# Side-chain changes in an antibody Fv against an RsgI anti-sigma domain protein

The target was an RsgI N-terminal anti-sigma domain-containing protein from Bacillota, possibly a single domain of it.

Target sequence: MTMQAIVIGVQRNRLLVLDLETRQRVIVHTPHAHRFRQGNVVRIRYNGVMTRSIPPQITAISIFALPWGGPWCNANTCQ

Starting Fv: VH: QVQLVQSGAEVKKPGASVKVSCKASGYTFTSYFIHWVRQAPGQGLEWMGYIFPASGFTKYNEKFRGKATMTSDTSASTAYMELSSLRSDDTAVYYCARDEVLQKGLDYWGQGTTVTVSS VL: DIVMTQSPSTLSASVGDRVTITCKASQDVSTELAWYQQKPGKAPKLLISDASKLHSGVPSRFSGSGSGTEFTLTISSLQPDDFATYFCQQSAKPPWTFGQGTKLEIK

Predicted complex (target, then binder):
Amino acid sequence: MTMQAIVIGVQRNRLLVLDLETRQRVIVHTPHAHRFRQGNVVRIRYNGVMTRSIPPQITAISIFALPWGGPWCNANTCQ
Amino acid sequence: QVQLVQSGAEVKKPGASVKVSCKASGYTFTSYFIHWVRQAPGQGLEWMGYIFPASGFTKYNEKFRGKATMTSDTSASTAYMELSSLRSDDTAVYYCARDEVLQKGLDYWGQGTTVTVSS
Amino acid sequence: DIVMTQSPSTLSASVGDRVTITCKASQDVSTELAWYQQKPGKAPKLLISDASKLHSGVPSRFSGSGSGTEFTLTISSLQPDDFATYFCQQSAKPPWTFGQGTKLEIK
């Protein structure tokens, strides 16, 4: 399964993203979290399993950023 | 000075199509959703869907899937909505509105585009 | 689809009155509810987001409250500029849906 999302937070081994389809926050587990930054638009592949937690959680099979460099960002990163 | 300026009123016959434009200024166009909302004469507001211009991602109200096509041109900071196979009950004012990624309020609206469908 | 039902459909009031408009959701929408004001011939204007967050530039006589399925918009002391139609809108689950509107008229 594939999700298109905006990265809104980066932590060790996980991302907080906004799912563009549902507009819901999702936690994405990945050892590659450090490769992304707030404002990246990403395409995430996962096995279709989503936890029932709040926010729900998935484990990424793969993630890549779309070429655009950050559609959303806070004042400290996009100014 | 955020502004959304829509194209002018349209009068169409049944079966025709129309493309409404929404030109954005005063902010980073690719950083916000653009929603389309319609209002038939004397009626309430009806959400049609949104587009995220940075990626072209669209979400439609299923009622309008196949009727409406939302696109954007990031180089022109302009969103578009095309309505196909027009019928008289498509007569309405069509609004574009801006929506922030984390905040779900439609904080700036275009002036509206009146589309009239009559034989 | 989540149905948003406003009450009353029409409200007559005088300048200085306290006015309350309610909005009920057919399903839990948490706090993902906005209020809009619309005057004839004009686009809607955002008043309240996230159930209770006053939008920048909106007079403090407007307030919102509620969560889950029941929400209220209150105008503490009605002014001449406040005669308009008011809509609630949920944004918890697509399709995003509006209430049918409440027309606030001069008594």
């Amino acid at each position: 399964m594939t999700m298109q999302a905006i990265v809104i937070g980066v932590q060790r081994n996980r991302l907080l993203v906004l799912d563009l389809e549902t507009r819901q926050r999702v936690i994405v587990h990945t050892p590659h979290a450090h490769r992304f930054r707030q404002g990246n638009v990403v395409r995430i592949r996962y096995n279709g399993v989503m936890t029932r937690s709040i926010p729900p959680q998935i484990t990424a099979i793969s993630i890549f950023a779309l070429p655009w460099g950050g559609p959303w960002c806070n004042a400290n990163t996009c100014q | 000075q955020v502004q959304l300026v829509q194209s002018g009123a349209e009068v169409k016959k049944p079966g025709a199509s129309v493309k409404v434009s929404c030109k954005a200024s005063g902010y980073t166009f690719t950083s916000y959703f653009i929603h389309w909302v319609r209002q038939a004469p004397g009626q309430g507001l009806e959400w049609m869907g949104y587009i995220f211009p940075a990626s072209g991602f669209t979400k439609y109200n299923e009622k309008f899937r196949g009727k409406a096509t939302m696109t954007s041109d990031t180089s022109a900071s302009t969103a578009y909505m095309e309505l196909s196979s027009l019928r008289s009950d498509d007569t309405a004012v069509y609004y574009c509105a801006r929506d922030e990624v984390l905040q779900k309020g439609l904080d700036y609206w275009g002036q509206g585009t009146t589309v009239t469908v009559s034989s | 689809d989540i149905v948003m039902t406003q009450s009353p459909s029409t409200l007559s009031a005088s300048v200085g009155d306290r006015v309350t408009i309610t909005c009920k959701a057919s399903q839990d929408v948490s706090t993902e509810l906005a209020w809009y004001q619309q005057k004839p011939g004009k686009a809607p204007k955002l008043l309240i987001s996230d159930a209770s967050k006053l939008h920048s530039g909106v007079p403090s006589r407007f307030s919102g409250s509620g969560s889950g399925t029941e929400f209220t918009l209150t105008i503490s002391s009605l002014q001449p500029d406040d005669f308009a139609t008011y809509f609630c809108q949920q944004s918890a689950k697509p399709p995003w849906t509006f209430g049918q509107g409440t027309k606030l008229e001069i008594k």

All structures and binding effects described here were inferred by computation, not observed in experiments. Residues are numbered sequentially along each chain, and the binder's are marked VH or VL.

The modelled site had a hydrophobic patch, including target I6, I8, L20 and V41, beside a polar stretch from target E21 to Q24. VH F33, F52, F57, V101 and L102 covered the patch. VH K59 formed a salt bridge with target E21, and VH D99 formed one with target R23, which also lay against VH F33, Y50 and K104 and VL W96.

Each variant was compared with its parent, the best design at that point.

## VH S31D

Applied to the starting Fv, VH S31D was predicted to be highly detrimental to binding. The CDR-H1 serine had only grazed target W72, and the variant could not be placed reliably on the target. A carboxylate may have been unwelcome beside that indole ring. The parent was kept.

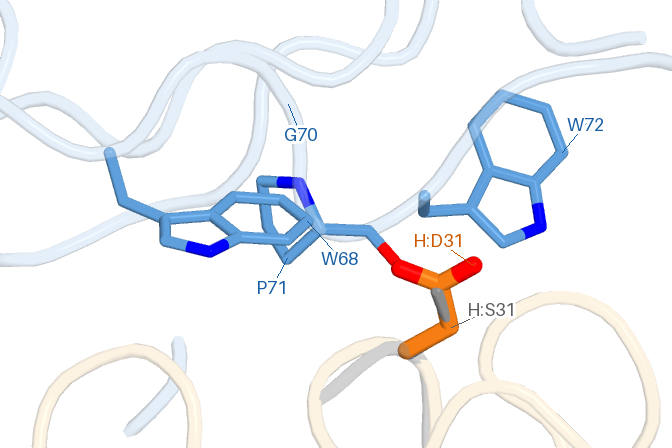
VH S31D laid onto the parent's pose, with the old side chain gray, the new one orange and target W68, G70, P71 and W72 blue. Each close-up shows one of several predicted models, with close polar atoms joined by dashes; the discussion ignores those that don't recur across predictions.

## VH S31D and VH F33Y

When introduced together, VH S31D and F33Y severely impaired predicted binding. VH F33 had rested against target L20 and R23, but the variant had no dependable binding mode and was dropped. Since VH S31D was damaging alone, the effect of the added hydroxyl remained unknown.

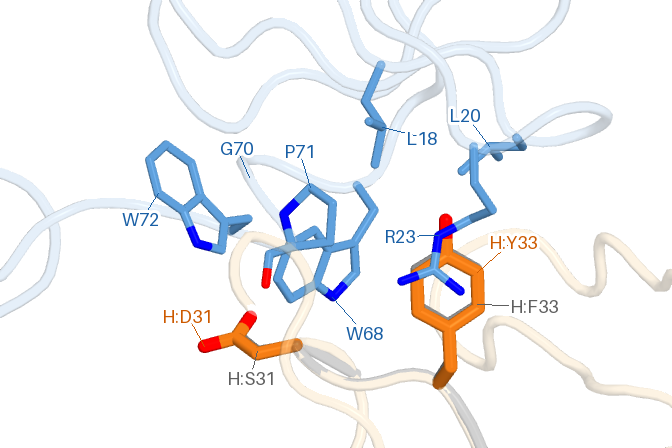
VH F33Y and S31D laid onto the parent's pose, near target L18, L20, R23 and W72.

## VH F52Y and VL A92N

With VH F52Y and VL A92N, binding was expected to be far better. The CDR-H2 tyrosine preserved the phenylalanine's packing against target I6, L20 and V41. In CDR-L3, where alanine had only brushed target Q24, asparagine made a hydrogen bond to it through its own backbone. A polar link gained without sacrificing packing may explain the result, though neither change was tested alone. This variant became the parent.

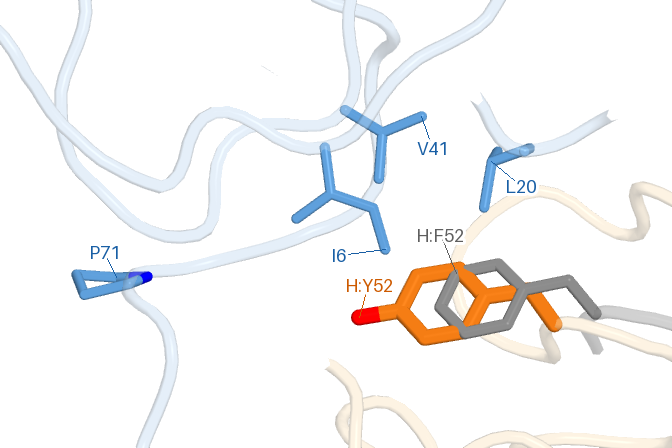
VH F52Y beside target I6, L20, V41 and P71.

## VH F33E

In the new parent, VH F33E was predicted to be very harmful. The CDR-H1 ring had contacted target I6, L18, L20 and R23, whereas glutamate gave no trustworthy complex. Burying a charge among aliphatic side chains probably cost more than pairing with the arginine could repay. Phenylalanine stayed.

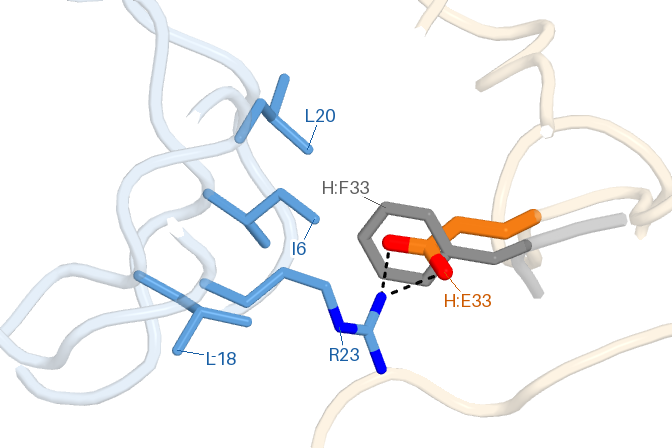
VH F33E among target I6, L18, L20 and R23.

## VH F33L and VH F57T

Introducing VH F33L and F57T sharply weakened modelled binding. The changes removed one ring from the hydrophobic patch and another, in CDR-H2, from target Q4, L20 and E21. No reliable pose emerged, perhaps because the smaller side chains left target L20 poorly covered. Neither change was retained.

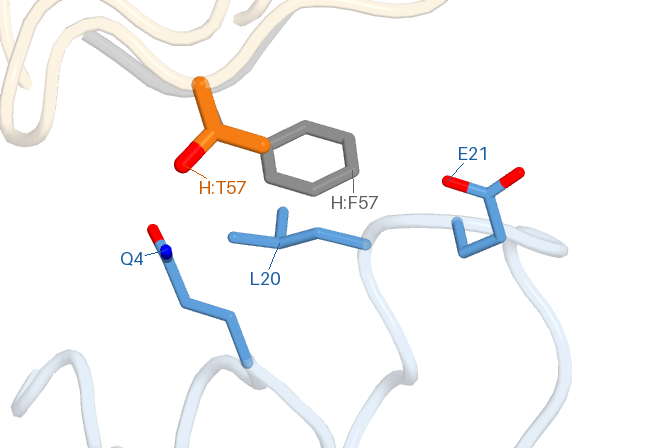
VH F57T laid onto the parent's pose, near target Q4, L20 and E21.

## VH G56V and VH V101Q

With VH G56V and V101Q, binding was likely to be much poorer. VH G56 had no stable target contact, while VH V101 in CDR-H3 had touched target I6 and made a backbone hydrogen bond to target R23. The variant's placement was uncertain. Replacing glycine could have strained CDR-H2, or glutamine could have been too polar for the patch. The parent stood.

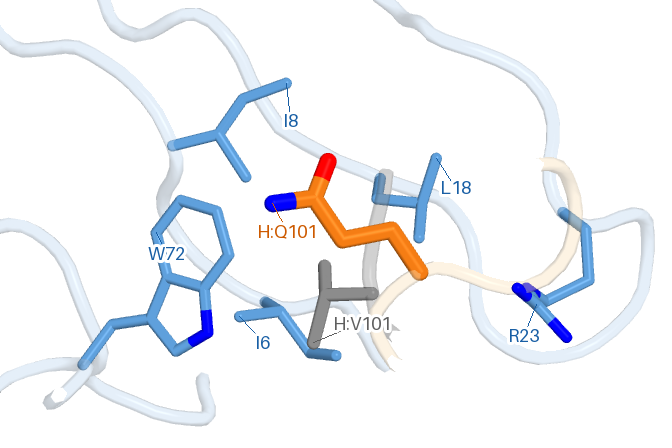
VH V101Q laid onto the parent's pose, near target I6, I8, L18, R23 and W72.

## VH F57M

On its own, VH F57M was predicted to be strongly detrimental. Methionine still reached target Q4 and L20 but lost the ring's contact with target E21. A flexible hydrophobic chain was apparently a poor substitute for a broad, flat face, and the change was discarded.

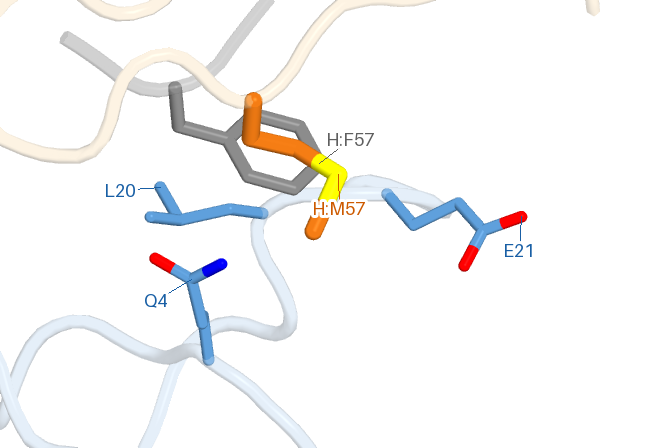
VH F57M beside target Q4, L20 and E21.

## VH Y32A and VH E100K

When introduced into the parent, VH Y32A and E100K improved predicted binding. Neither tyrosine nor alanine at VH 32 steadily touched the target. Lysine kept the glutamate's backbone hydrogen bond to target R23, while VH V101 lost its own. These contacts did not explain the gain. Both changes were carried forward.

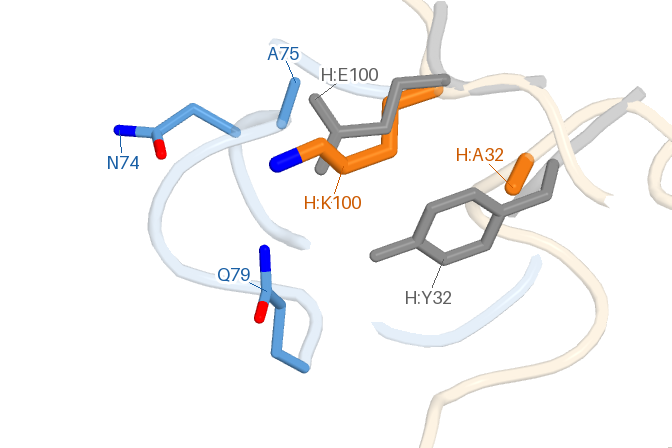
VH E100K and Y32A, with target N74, A75 and Q79.

## VL P94H

Once VL P94H was made, binding was expected to be better. The CDR-L3 proline had scarcely reached target E21. Histidine lay against target T22 and hydrogen-bonded to the backbone of target E21 and T22, which a proline side chain cannot do.

Elsewhere, target W72 gained packing from VH S31 and a hydrogen bond from VH Y52. VH V101 recovered its bond to target R23, although VH F57 lost contact with target Q4. Securing the target loop may have settled the whole interface. This variant became the parent.

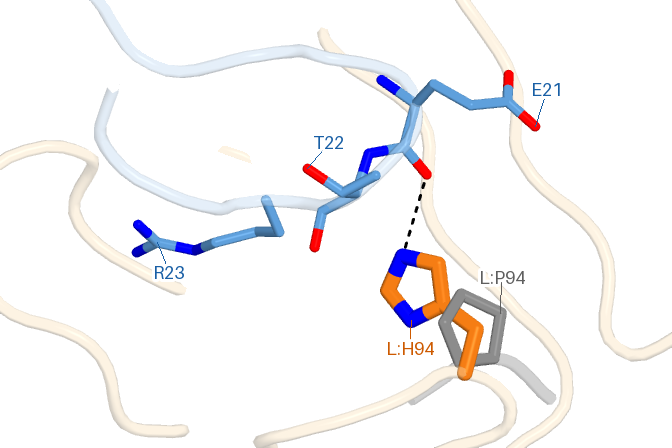
VL P94H beside target E21, T22 and R23.

## VH S55N and VL T31N

Applied together, VH S55N and VL T31N were predicted to be roughly neutral. At VH 55, asparagine traded the serine's contact with target V41 for a hydrogen bond to target Q4 and packing against target W68, possibly an even exchange. VL 31 made no lasting contact in either form. The parent was retained.

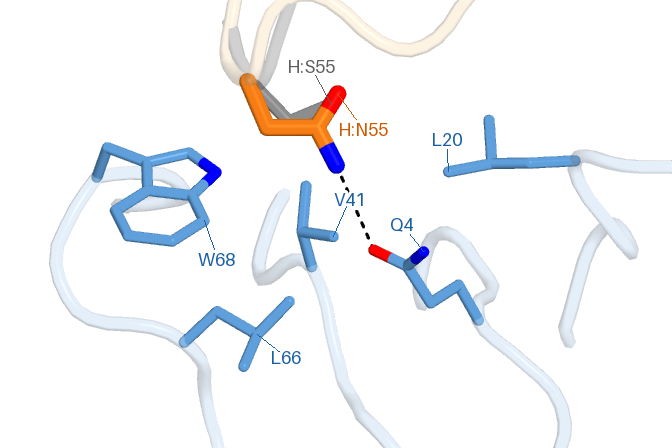
VH S55N among target Q4, L20, V41, L66 and W68.

## VH F57L

Introducing VH F57L greatly impaired computed binding. Phenylalanine had covered target L20 and E21, whereas leucine met target Q4 and L20. VH Y52 also lost its contacts with target V41 and W72, and VH K59 its packing against target E21. As with methionine, hydrophobicity alone seemed insufficient, and the ring stayed.

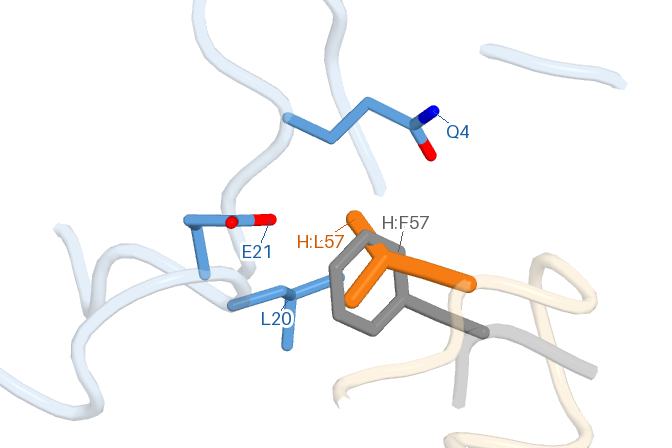
VH F57L beside target Q4, L20 and E21.

## VH K59V and VH L102D

With VH K59V and L102D, binding was likely to be far poorer. Valine still touched target E21 but could not form the salt bridge. VH L102 had packed against target I8 and W72 and made a backbone hydrogen bond to target R25, while aspartate merely skimmed that arginine. Contacts from VH S31, Y52 and V101 to target W72 also disappeared. Either the lost charge pair or the lost hydrophobic cover could have been responsible. Both changes were dropped.

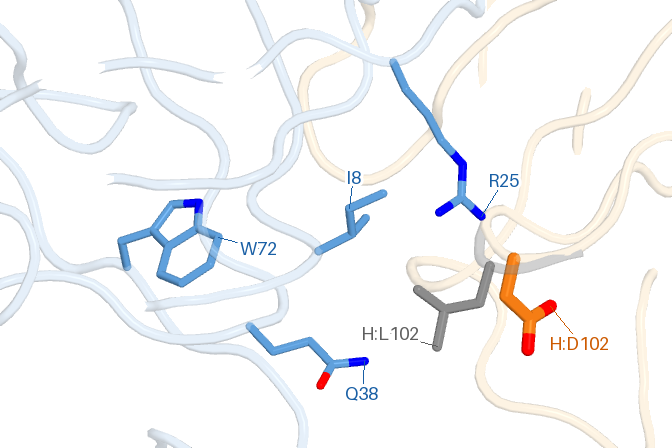
VH L102D near target I8, R25, Q38 and W72.

## VH K100E and VH K104T

In this parent, VH K100E and K104T were predicted to have little effect on binding. Both CDR-H3 positions let go of target R23, losing a backbone hydrogen bond and a packing contact, respectively. New backbone hydrogen bonds, from VH Q103 to target R23 and from VL S91 to target Q24, may have compensated. The lysines were kept, though neither appeared essential.

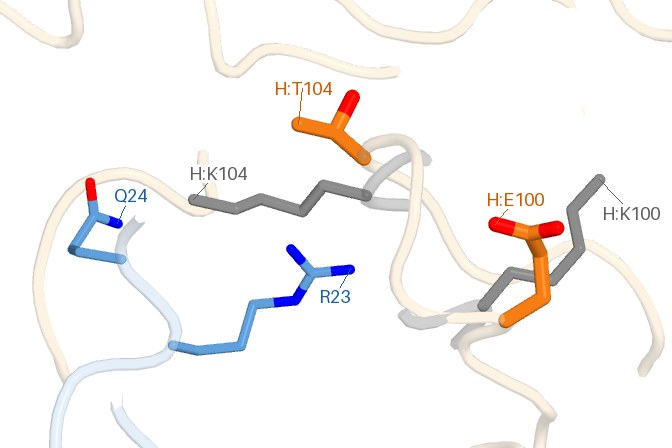
VH K104T and K100E, with target R23 and Q24.

## VH T30N and VH Y50Q

When combined, VH T30N and Y50Q markedly reduced predicted binding. VH Y50 had hydrogen-bonded to the backbone of target L20 and leaned on target R23, but glutamine hardly reached either. VH 30 lost a faint contact with target W72, VH Y52 lost its bond to that residue, and VH F33 parted from target I6 and L18. Removing the tyrosine seemed the likelier cause, although the pair did not isolate it. The parent was unchanged.

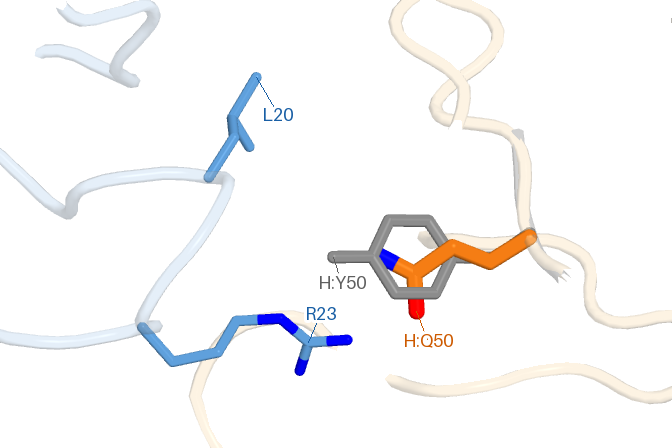
VH Y50Q near target L20 and R23, with the parent laid onto the variant's pose.

## VL H94Y

With VL H94Y, binding was expected to be much weaker. Tyrosine still lay against target T22 but made neither of the histidine's hydrogen bonds to the target backbone. VH S31, Y52 and V101 also lost their hold on target W72. The longer side chain probably put its polar group out of position, and histidine stayed.

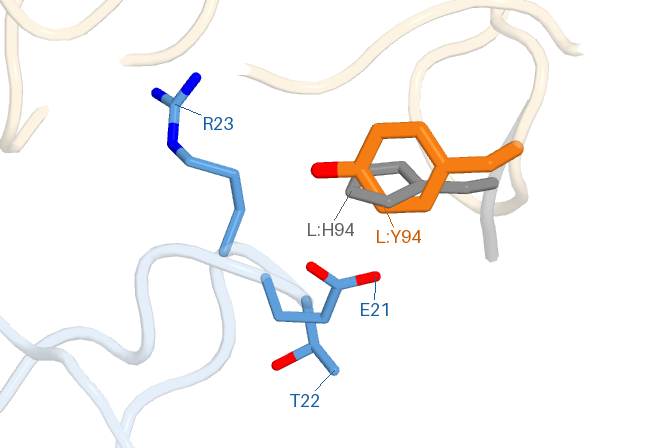
VL H94Y beside target E21, T22 and R23.

## VH Y50V

Applied alone, VH Y50V was predicted to be severely detrimental. Valine kept neither the bond to target L20 nor the packing against target R23. The Fv shifted, and VH S31, Y52 and V101 lost their contacts with target W72. This suggested that the tyrosine's reach helped orient the binder, and it was retained.

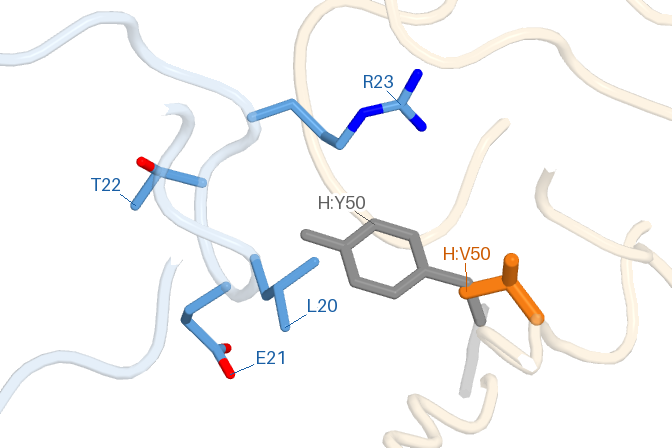
VH Y50V near target L20, E21, T22 and R23.

## VH Y50W and VH V101L

Introducing VH Y50W and V101L strongly impaired modelled binding. Tryptophan preserved the tyrosine's contacts and added target T22. Leucine kept the valine's contacts with target I6 and R23 and reached target I8 and L18, but left target W72, as did VH S31, Y52 and L102. The extra bulk at either position may have disturbed the fit around that tryptophan. The variant was set aside.

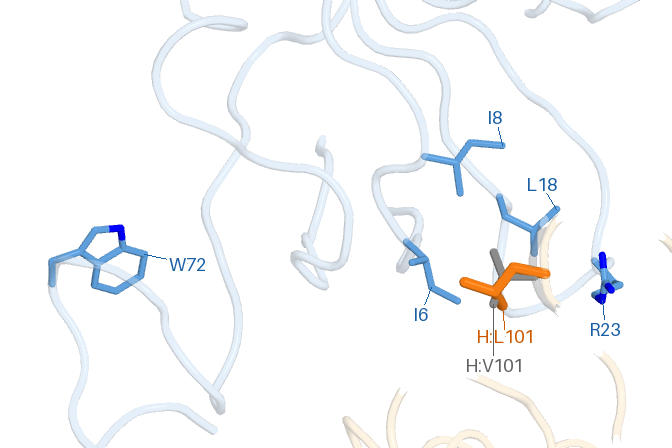
VH V101L among target I6, I8, L18, R23 and W72.

## The resulting design

The best design carried VH Y32A, F52Y and E100K with VL A92N and P94H. It was predicted to bind far better than the starting Fv, and its interface was modelled with confidence.

Final Fv: VH: QVQLVQSGAEVKKPGASVKVSCKASGYTFTSAFIHWVRQAPGQGLEWMGYIYPASGFTKYNEKFRGKATMTSDTSASTAYMELSSLRSDDTAVYYCARDKVLQKGLDYWGQGTTVTVSS VL: DIVMTQSPSTLSASVGDRVTITCKASQDVSTELAWYQQKPGKAPKLLISDASKLHSGVPSRFSGSGSGTEFTLTISSLQPDDFATYFCQQSNKHPWTFGQGTKLEIK

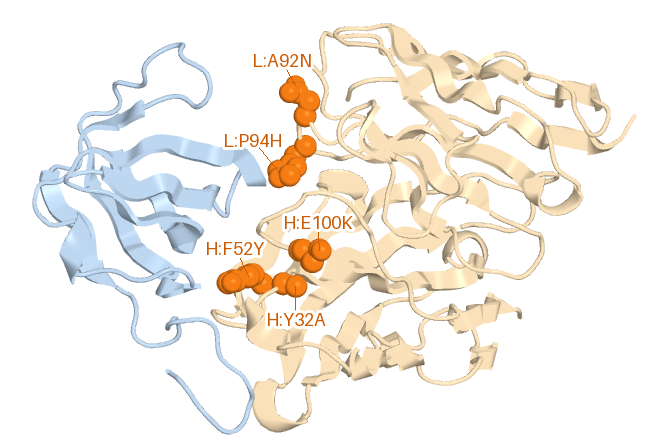
The final complex, with the target pale blue, the binder pale orange and side chains that differ from the start as orange spheres.

## What this target wanted from a binder

The predictions favored aromatic cover around target L20, supplied by phenylalanines at VH 33 and 57 and tyrosines at VH 50 and 52. The tyrosines also hydrogen-bonded to the backbone of target L20 and to target W72, respectively. Aliphatic VH V101 and L102 extended the cover over target I6, I8 and W72, with the small, neutral VH S31 alongside.

Along the polar stretch, the favored design paired VH K59 with target E21 and VH D99 with target R23, which rested against VL W96. VL H94 supplied a compact hydrogen-bonding ring for the target loop's backbone, while VL E32 and N92 bonded to target Q24. VH 32, 55, 100 and 104 and VL 31 appeared more tolerant, at least in the pairs tested.

The predictions disfavored acidic residues at VH 31 or 33, non-aromatic replacements at VH 50 or 57, and tyrosine at VL 94. Paired changes also cautioned against polar residues at VH 101 and 102 and extra bulk at VH 50 and 101. Several poorly ranked variants lost contacts with target W72 away from the changed residue, so a local gain was best judged against the fit of the whole interface.